# Swapping residues in a minibinder against DNA polymerase III subunit chi

The target is DNA polymerase III subunit chi from Pseudomonadota.

Target sequence: MSKSPLEIRFYHLITTPLEKALPKLLEKIIAQGRRVLILTDSEEQTESLAIQLWTYHPNAFLPHGTHKDGHEKEQPIFLTSLEENPNDAEILIVLNGKHPKFIETFKQVFYVFEDMESTKKTSAAELWENYQSKPYLLSYWMQKSDGSWEKTKEKTS

Starting minibinder: MTEEEIEKMNVDELLKEIKKLMKEIADLAKKLDKEIRMEFYHGILSLKSEVQLAMMRYGDDDPKMRRIMKRVVREYLKMKKEAEEKVKEAQ

Modelled complex:
Amino acid sequence: MSKSPLEIRFYHLITTPLEKALPKLLEKIIAQGRRVLILTDSEEQTESLAIQLWTYHPNAFLPHGTHKDGHEKEQPIFLTSLEENPNDAEILIVLNGKHPKFIETFKQVFYVFEDMESTKKTSAAELWENYQSKPYLLSYWMQKSDGSWEKTKEKTS
Amino acid sequence: MTEEEIEKMNVDELLKEIKKLMKEIADLAKKLDKEIRMEFYHGILSLKSEVQLAMMRYGDDDPKMRRIMKRVVREYLKMKKEAEEKVKEAQ
């Protein structure tokens, strides 16, 4: 029995900034009991986001780790700028707009980027085309002006 | 905020104060050069790590929880004063 194909989603943010969209996505994933790795642009983004994940809402609790925290296997959410998987995550969130070499070790991959990030937007279009020849399930989601999501294209086979 | 005020806070109040201080320090640090800003971010996350570990290990009524959180509030208050001084020097 072959493994399920890798699912890749592109989340193109229009109206919601990353720092507001990311915690909501993580809340849904954690509610499902799944573990997430977040691949960032830089050490600075890693640490800034880690602070934001603790401070975005006074009543929220999203336990997460970076290399500073240790206890990697206990972290449901792990943030890093390096291609590593210390918390054995099955979901990868890619914020740096680049194809990670270890992409096939995950069950789901989400490319998340803001419309104003023109380099990442261009890279997403190139990745979409490059992935057409792969046995991946693809979908591209654009945020509408009212904040809801619309699937604008997909590859189901 | 006074030491007396800290000693009277329960776990919920302490956690909200911790989150408020984390944000205030991070916002101050954004006004500073990258090297100094990253030092503040590292400090914020080190203390947050202690609180998060306590929350994953202890119940709210465990005296270790309140003790850790009060210490972290004191450390963040010190860090906030340091950040404020650095911002003033940079302006």

All structures and changes in binding described here come from computation, with none measured in an experiment.

## Binder helix 3, from the target's His71 to Trp54

Trial 1 is p.Leu53Trp, in the binder's helix 3, where leucine only grazes the target's loop residue His71. As a result of the swap, predicted affinity increases. Tryptophan packs against His71, probably because its broad ring spans a gap that leucine leaves open. This design becomes the parent sequence, the one that later swaps are made on and compared with.

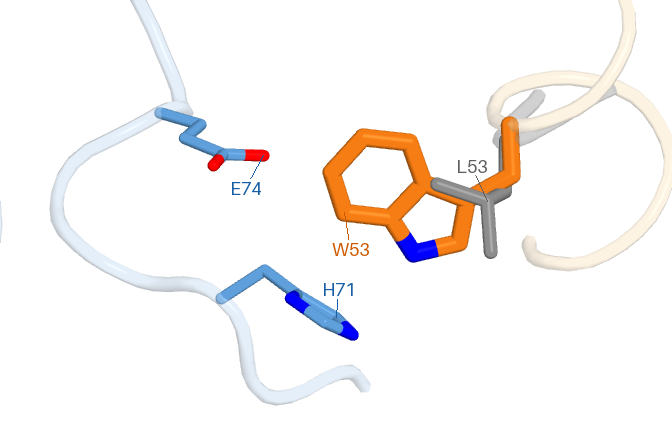
The p.Leu53Trp swap beside target His71 and Glu74, with the old side chain gray, the new one orange and target residues blue. Here and below, any dashes link polar atoms that lie close in one sampled model; only those that persist from model to model count as bonds in the text.

Trial 2, p.His42Asp, replaces a helix 3 histidine resting against the target's Lys68. It likely makes the design a tighter binder than the parent sequence. Aspartate keeps that packing and adds a salt bridge to Lys68, which seems to outweigh the like charge of nearby target Glu47. The swap is carried forward.

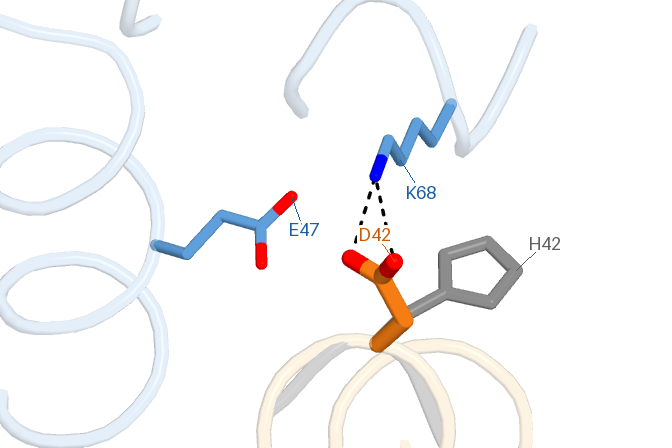
The p.His42Asp swap with target Glu47 and Lys68.

Trial 3, p.Leu45Met, changes a helix 3 leucine that packs on the target's helical residues Glu47, Ala50 and Ile51. It leaves the design a much weaker predicted binder. Methionine keeps Ala50 and Ile51, but both it and binder Met38 lose Glu47, and binder Asp42 comes near the like charge of target Glu43. The longer, unbranched chain may shift how the two helices sit together. Leucine stays.

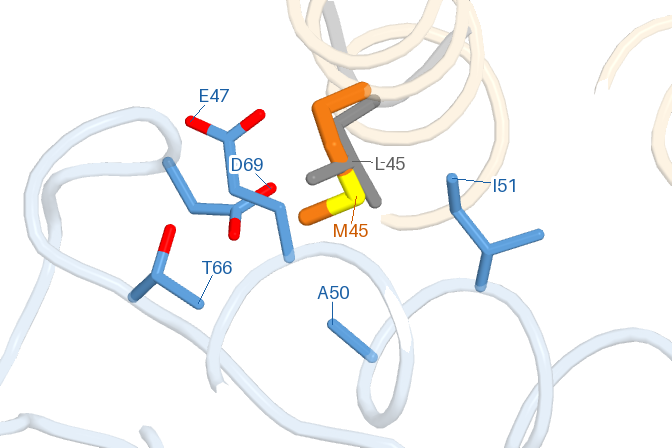
The p.Leu45Met swap with target Glu47, Ala50, Ile51, Thr66 and Asp69.

Trial 4, p.Lys48Ala, removes a helix 3 lysine that packs on the target's Trp54 and His64, hydrogen-bonds to the side chain and backbone of His64, and forms a salt bridge with Asp69. Relative to the parent sequence, modelled binding improves. Alanine retains only the Trp54 packing, so the contacts do not explain the gain. Possibly, confining a flexible, charged lysine costs more than its bonds repay, and alanine also suits a helix well. Ala48 joins Trp53 and Asp42 in the parent sequence.

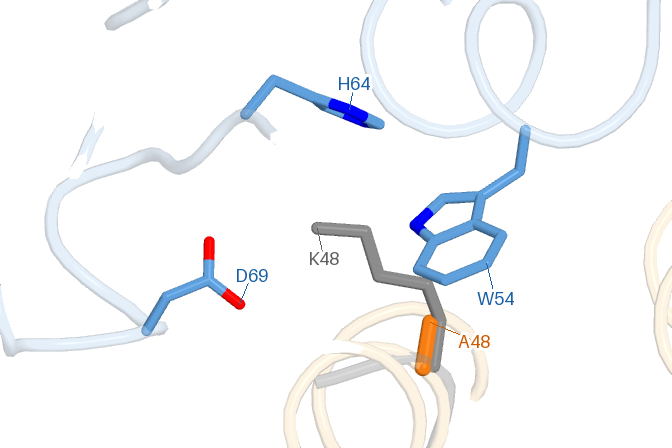
The p.Lys48Ala swap with target Trp54, His64 and Asp69.

## The target's acidic patch around Glu44

Trial 5 is p.Lys34Arg, at a helix 3 lysine that just brushes the target's Glu44. With this swap, computed affinity holds. Arginine forms a salt bridge with Glu44, but an exposed ion pair competes with water and may add little. The swap is not kept.

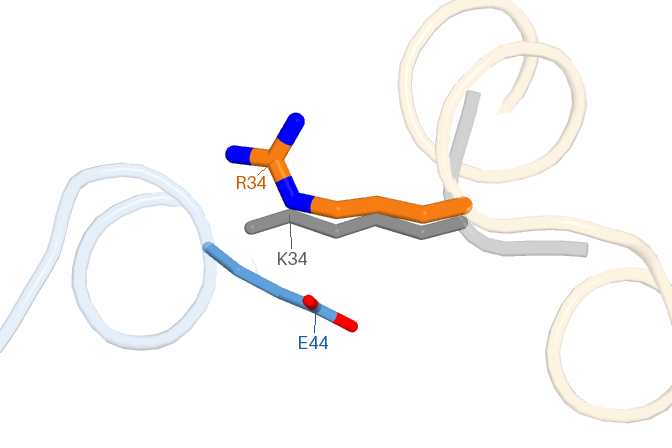
The p.Lys34Arg swap with target Glu44.

Trial 6, p.Lys34Ile, puts a hydrophobic residue in place of the same lysine, with its faint contact to target Glu44. The design is likely neither tighter nor looser than the parent sequence. Isoleucine packs on Glu44, while binder Met55 loses contact with target Trp54. Since charged and nonpolar side chains fare alike, position 34 appears peripheral. Lysine remains.

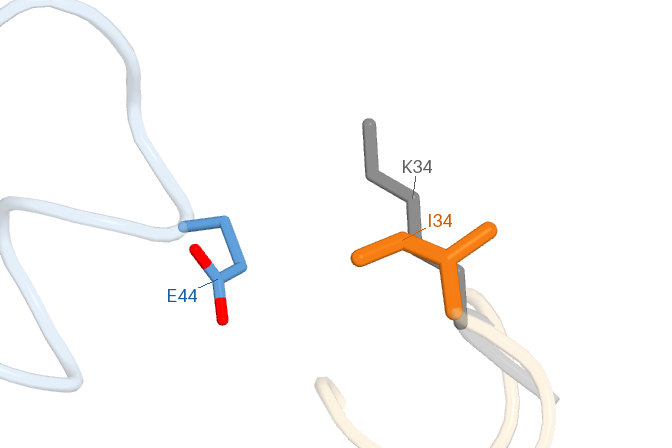
The p.Lys34Ile swap with target Glu44.

Trial 7, p.Met38Tyr, replaces a helix 3 methionine lying across the target's Glu43, Glu44 and Glu47. It leaves a weaker binder in the prediction. Tyrosine makes only glancing contact with all three, which suggests that a rigid ring cannot follow this surface as flexible methionine does. The swap is dropped.

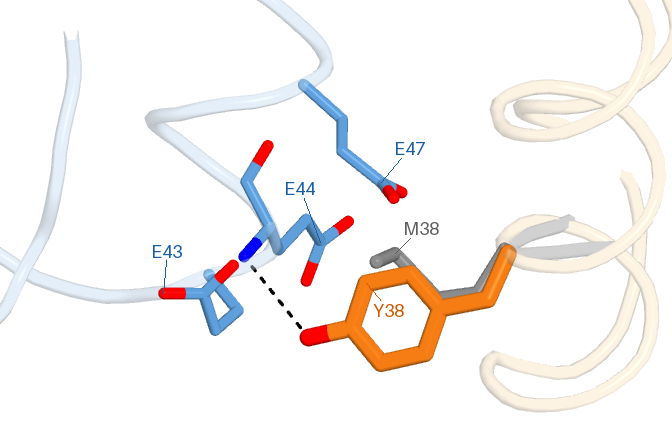
The p.Met38Tyr swap with target Glu43, Glu44 and Glu47.

## The target's Pro58 and Glu47

Trial 8, p.Lys16Leu, moves to the binder's helix 2, where lysine packs on the target's loop residue Pro58. Predicted binding persists unchanged. Leucine packs on Pro58 too, so the contact probably depends on the carbon chain more than the charge. The parent sequence keeps lysine.

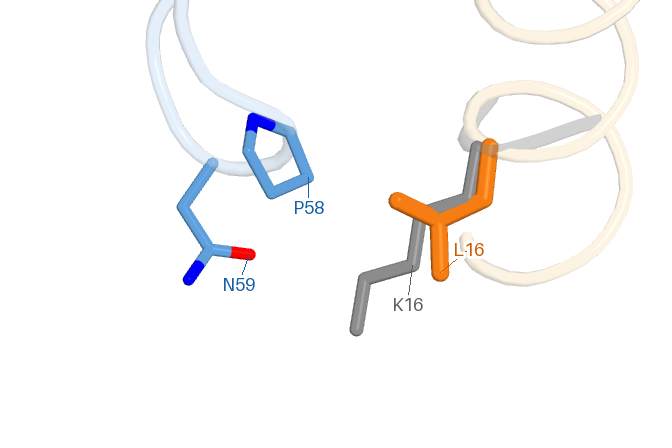
The p.Lys16Leu swap with target Pro58 and Asn59.

Trial 9, p.Asp42Arg, reverses the charge of the aspartate that pairs with target Lys68 and sits near Glu47. After this swap, modelled affinity holds. Arginine packs on both, forming a salt bridge with Glu47 while facing the like charge of Lys68. Either charge finds one partner and one repelling neighbor, which may explain the tie. Asp42 stays.

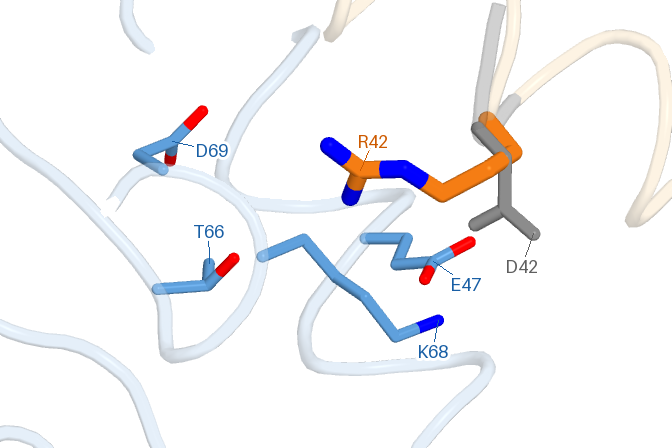
The p.Asp42Arg swap with target Glu47, Thr66, Lys68 and Asp69.

Trial 10, p.Leu45Ile, returns to the leucine on target Glu47, Ala50 and Ile51. It likely makes the binder neither tighter nor looser. Isoleucine keeps Glu47 and Ile51 but misses Ala50, and binder Ser49 loses its hydrogen bond to target Asp69. Unlike methionine, it is branched and still touches Glu47, which may be enough to keep the fit. It is not adopted.

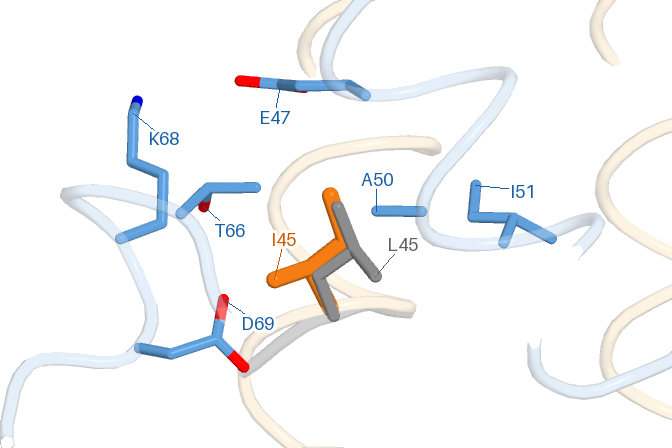
The p.Leu45Ile swap with target residues including Glu47, Ala50 and Ile51.

## Around the target's Trp54 and Phe61

Trial 11, p.Met55Leu, changes a helix 3 methionine that packs on the target's aromatic Trp54 and Phe61. It leaves an equally good predicted binder. Leucine touches both rings, so either medium-sized nonpolar chain seems to serve. Methionine is retained.

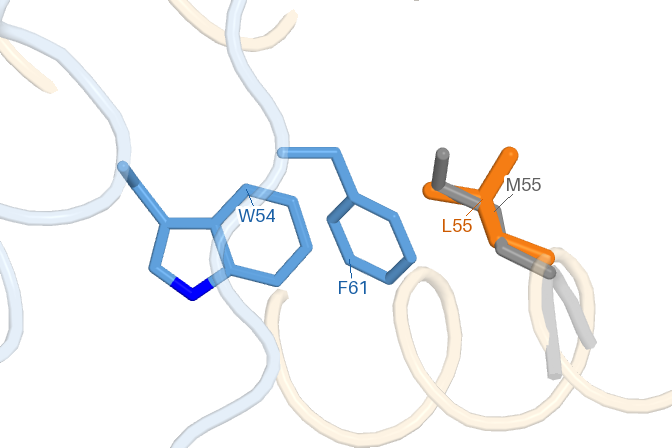
The p.Met55Leu swap with target Trp54 and Phe61.

Trial 12 is p.Leu15Ile, at a helix 2 leucine that now scarcely reaches target Trp54. Against the parent sequence, computed binding is about the same. Isoleucine has no consistent target contact, so the leucine's light touch probably contributes little. The parent sequence is unchanged.

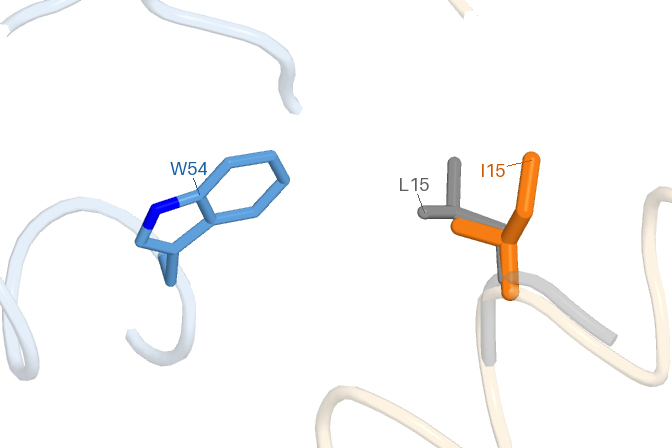
The p.Leu15Ile swap with target Trp54.

Trial 13, p.Met22Trp, enlarges a helix 2 methionine that packs on target Trp54. As a result, predicted affinity decreases sharply. The model finds no reliable placement for the binder, so there are no new contacts to interpret. The bulky ring plausibly lacks room here, and the swap is discarded.

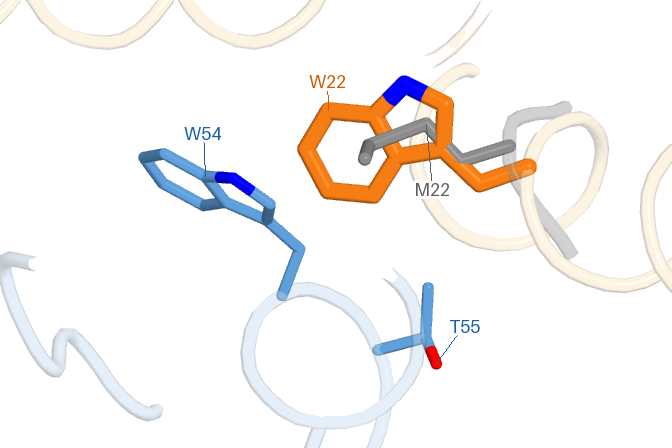
The p.Met22Trp swap with target Trp54 and Thr55.

Trial 14, p.Met56Arg, replaces a helix 3 methionine that skims the target's Phe61, Pro63 and Glu74. Binding is likely neither tighter nor looser. Arginine forms a salt bridge with Glu74 and hydrogen-bonds to its backbone and to target Gln75. However, binder Gln52 loses Pro63 and its own bond to Gln75, and binder Met55 loses Trp54. The gains and losses appear to cancel, and Met56 stays.

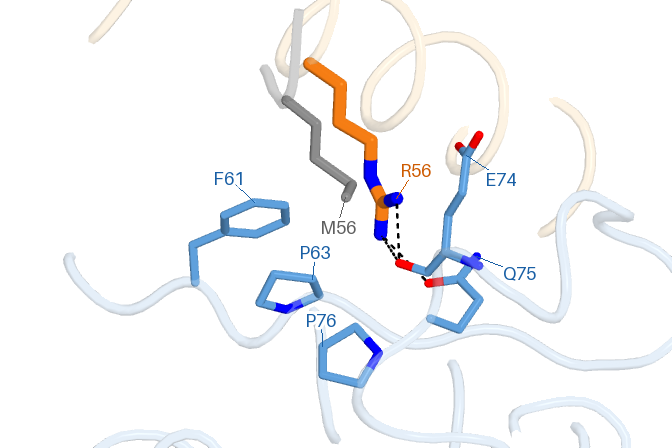
The p.Met56Arg swap with target Phe61, Pro63, Glu74, Gln75 and Pro76.

Trial 15, p.Met22Phe, again changes the methionine lying on target Trp54. It leaves a far weaker binder in the model. Phenylalanine touches the target's Ile51, Trp54 and Thr55, but other binder residues lose packing: Lys19 on Trp54, Lys23 on Thr55 and Met38 on Glu43. Together with the tryptophan result, this suggests that a ring here wedges the surfaces apart. Methionine remains.

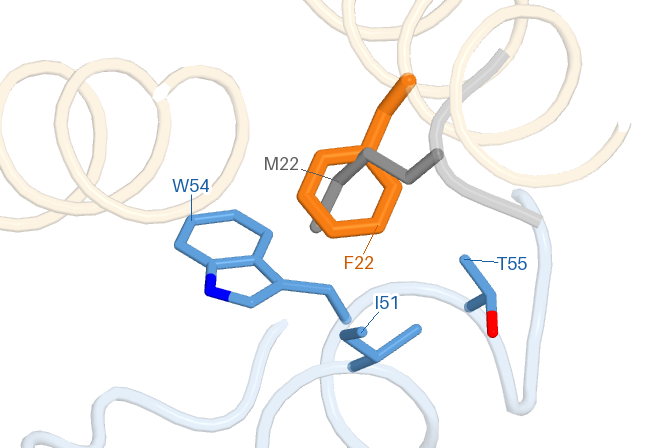
The p.Met22Phe swap with target Ile51, Trp54 and Thr55.

Trial 16, p.Gln52Pro, removes a helix 3 glutamine that packs on target Trp54, Phe61 and Pro63 and hydrogen-bonds to Gln75 and the His64 backbone. Relative to the parent sequence, predicted binding deteriorates. Proline makes no lasting target contact. Binder Trp53 picks up Phe61, but binder Val51 and Met55 lose Trp54, and Ser49 loses its bond to Asp69. Proline lacks a backbone amide hydrogen and may distort the helix, so the cost cannot be assigned to the missing glutamine contacts alone. The swap is rejected.

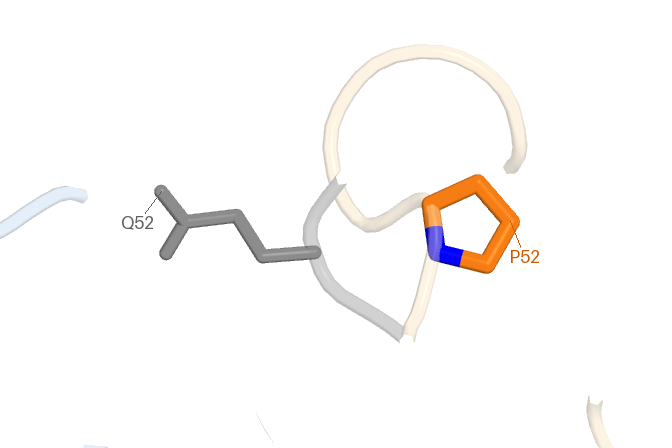
The p.Gln52Pro swap, with the old binder laid onto the new pose and no target residue near enough to draw.

## The target's Ile51

Trial 17, p.Ile44Leu, changes a helix 3 isoleucine packed on target Ile51. With this swap, expected affinity holds. Leucine makes the same contact, apparently a fair substitute, although binder Ser49 loses its hydrogen bond to target Asp69. Isoleucine is kept.

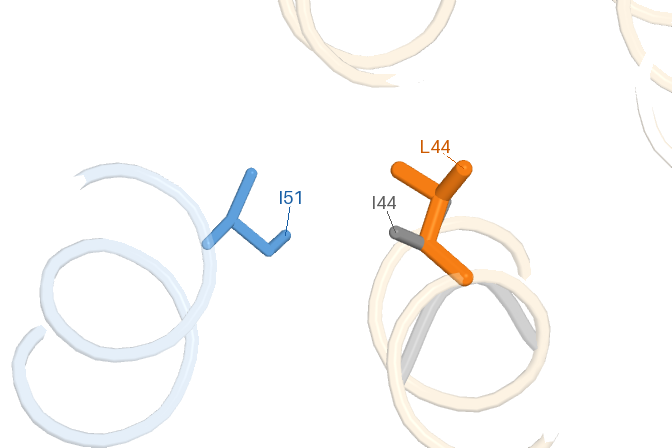
The p.Ile44Leu swap with target Ile51.

Trial 18, p.Leu45Val, shortens the leucine that covers target Glu47, Ala50 and Ile51. It likely makes the design a looser binder. Valine reaches only Ile51, and a new hydrogen bond between binder Asp42 and target Glu47, involving the backbone, does not compensate. Valine seems too short for this site. Like methionine, it loses the Glu47 packing that leucine and isoleucine share. Leucine stays.

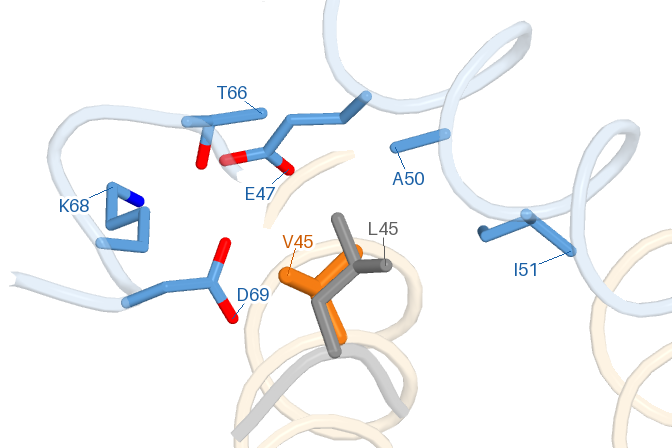
The p.Leu45Val swap with target residues including Glu47, Ala50 and Ile51.

## What the target wants from a binder

The best design is the parent sequence from trial 4, carrying p.His42Asp + p.Lys48Ala + p.Leu53Trp. It is predicted to bind far better than the starting design, with a confidently modelled interface.

Final sequence: MTEEEIEKMNVDELLKEIKKLMKEIADLAKKLDKEIRMEFYDGILSLASEVQWAMMRYGDDDPKMRRIMKRVVREYLKMKKEAEEKVKEAQ

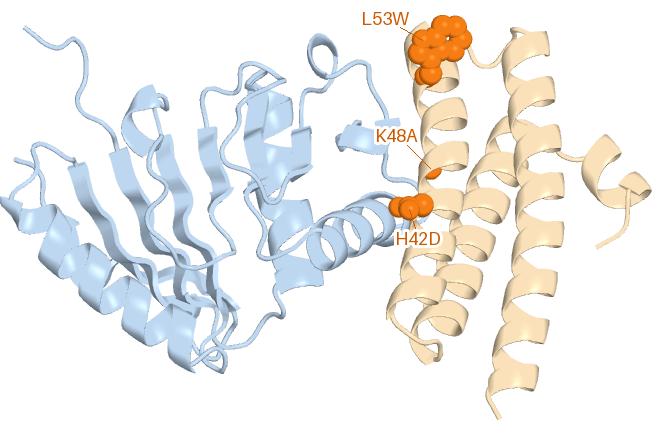
The whole final complex, with the target pale blue, the binder pale orange and side chains that differ from the start as orange spheres.

The predictions favor closely fitted nonpolar packing on the target's Trp54 and Ile51. Around Trp54, that means methionine at binder position 22, alanine over lysine at 48, and methionine or leucine at 55. On Ile51, leucine or isoleucine serves at 44 and 45.

Toward the edges, the predictions favor tryptophan at binder position 53 against target His71, flexible methionine at 38 across the glutamates, and either aspartate or arginine at 42, between target Lys68 and Glu47. Binder Gln52 ties into the target's loops and is worth keeping. Binder Lys19, Arg37 and Tyr41 also contact the target, respectively at Trp54 and the loop backbone around Pro58, at Glu44, and along the Glu47–Ile51 helix, but none is tested.

The swaps tried at binder positions 15, 16, 34 and 56 make little predicted difference, even when they add a salt bridge. The predictions argue against large aromatic rings at 22, tyrosine at 38, methionine or valine at 45, and proline at 52.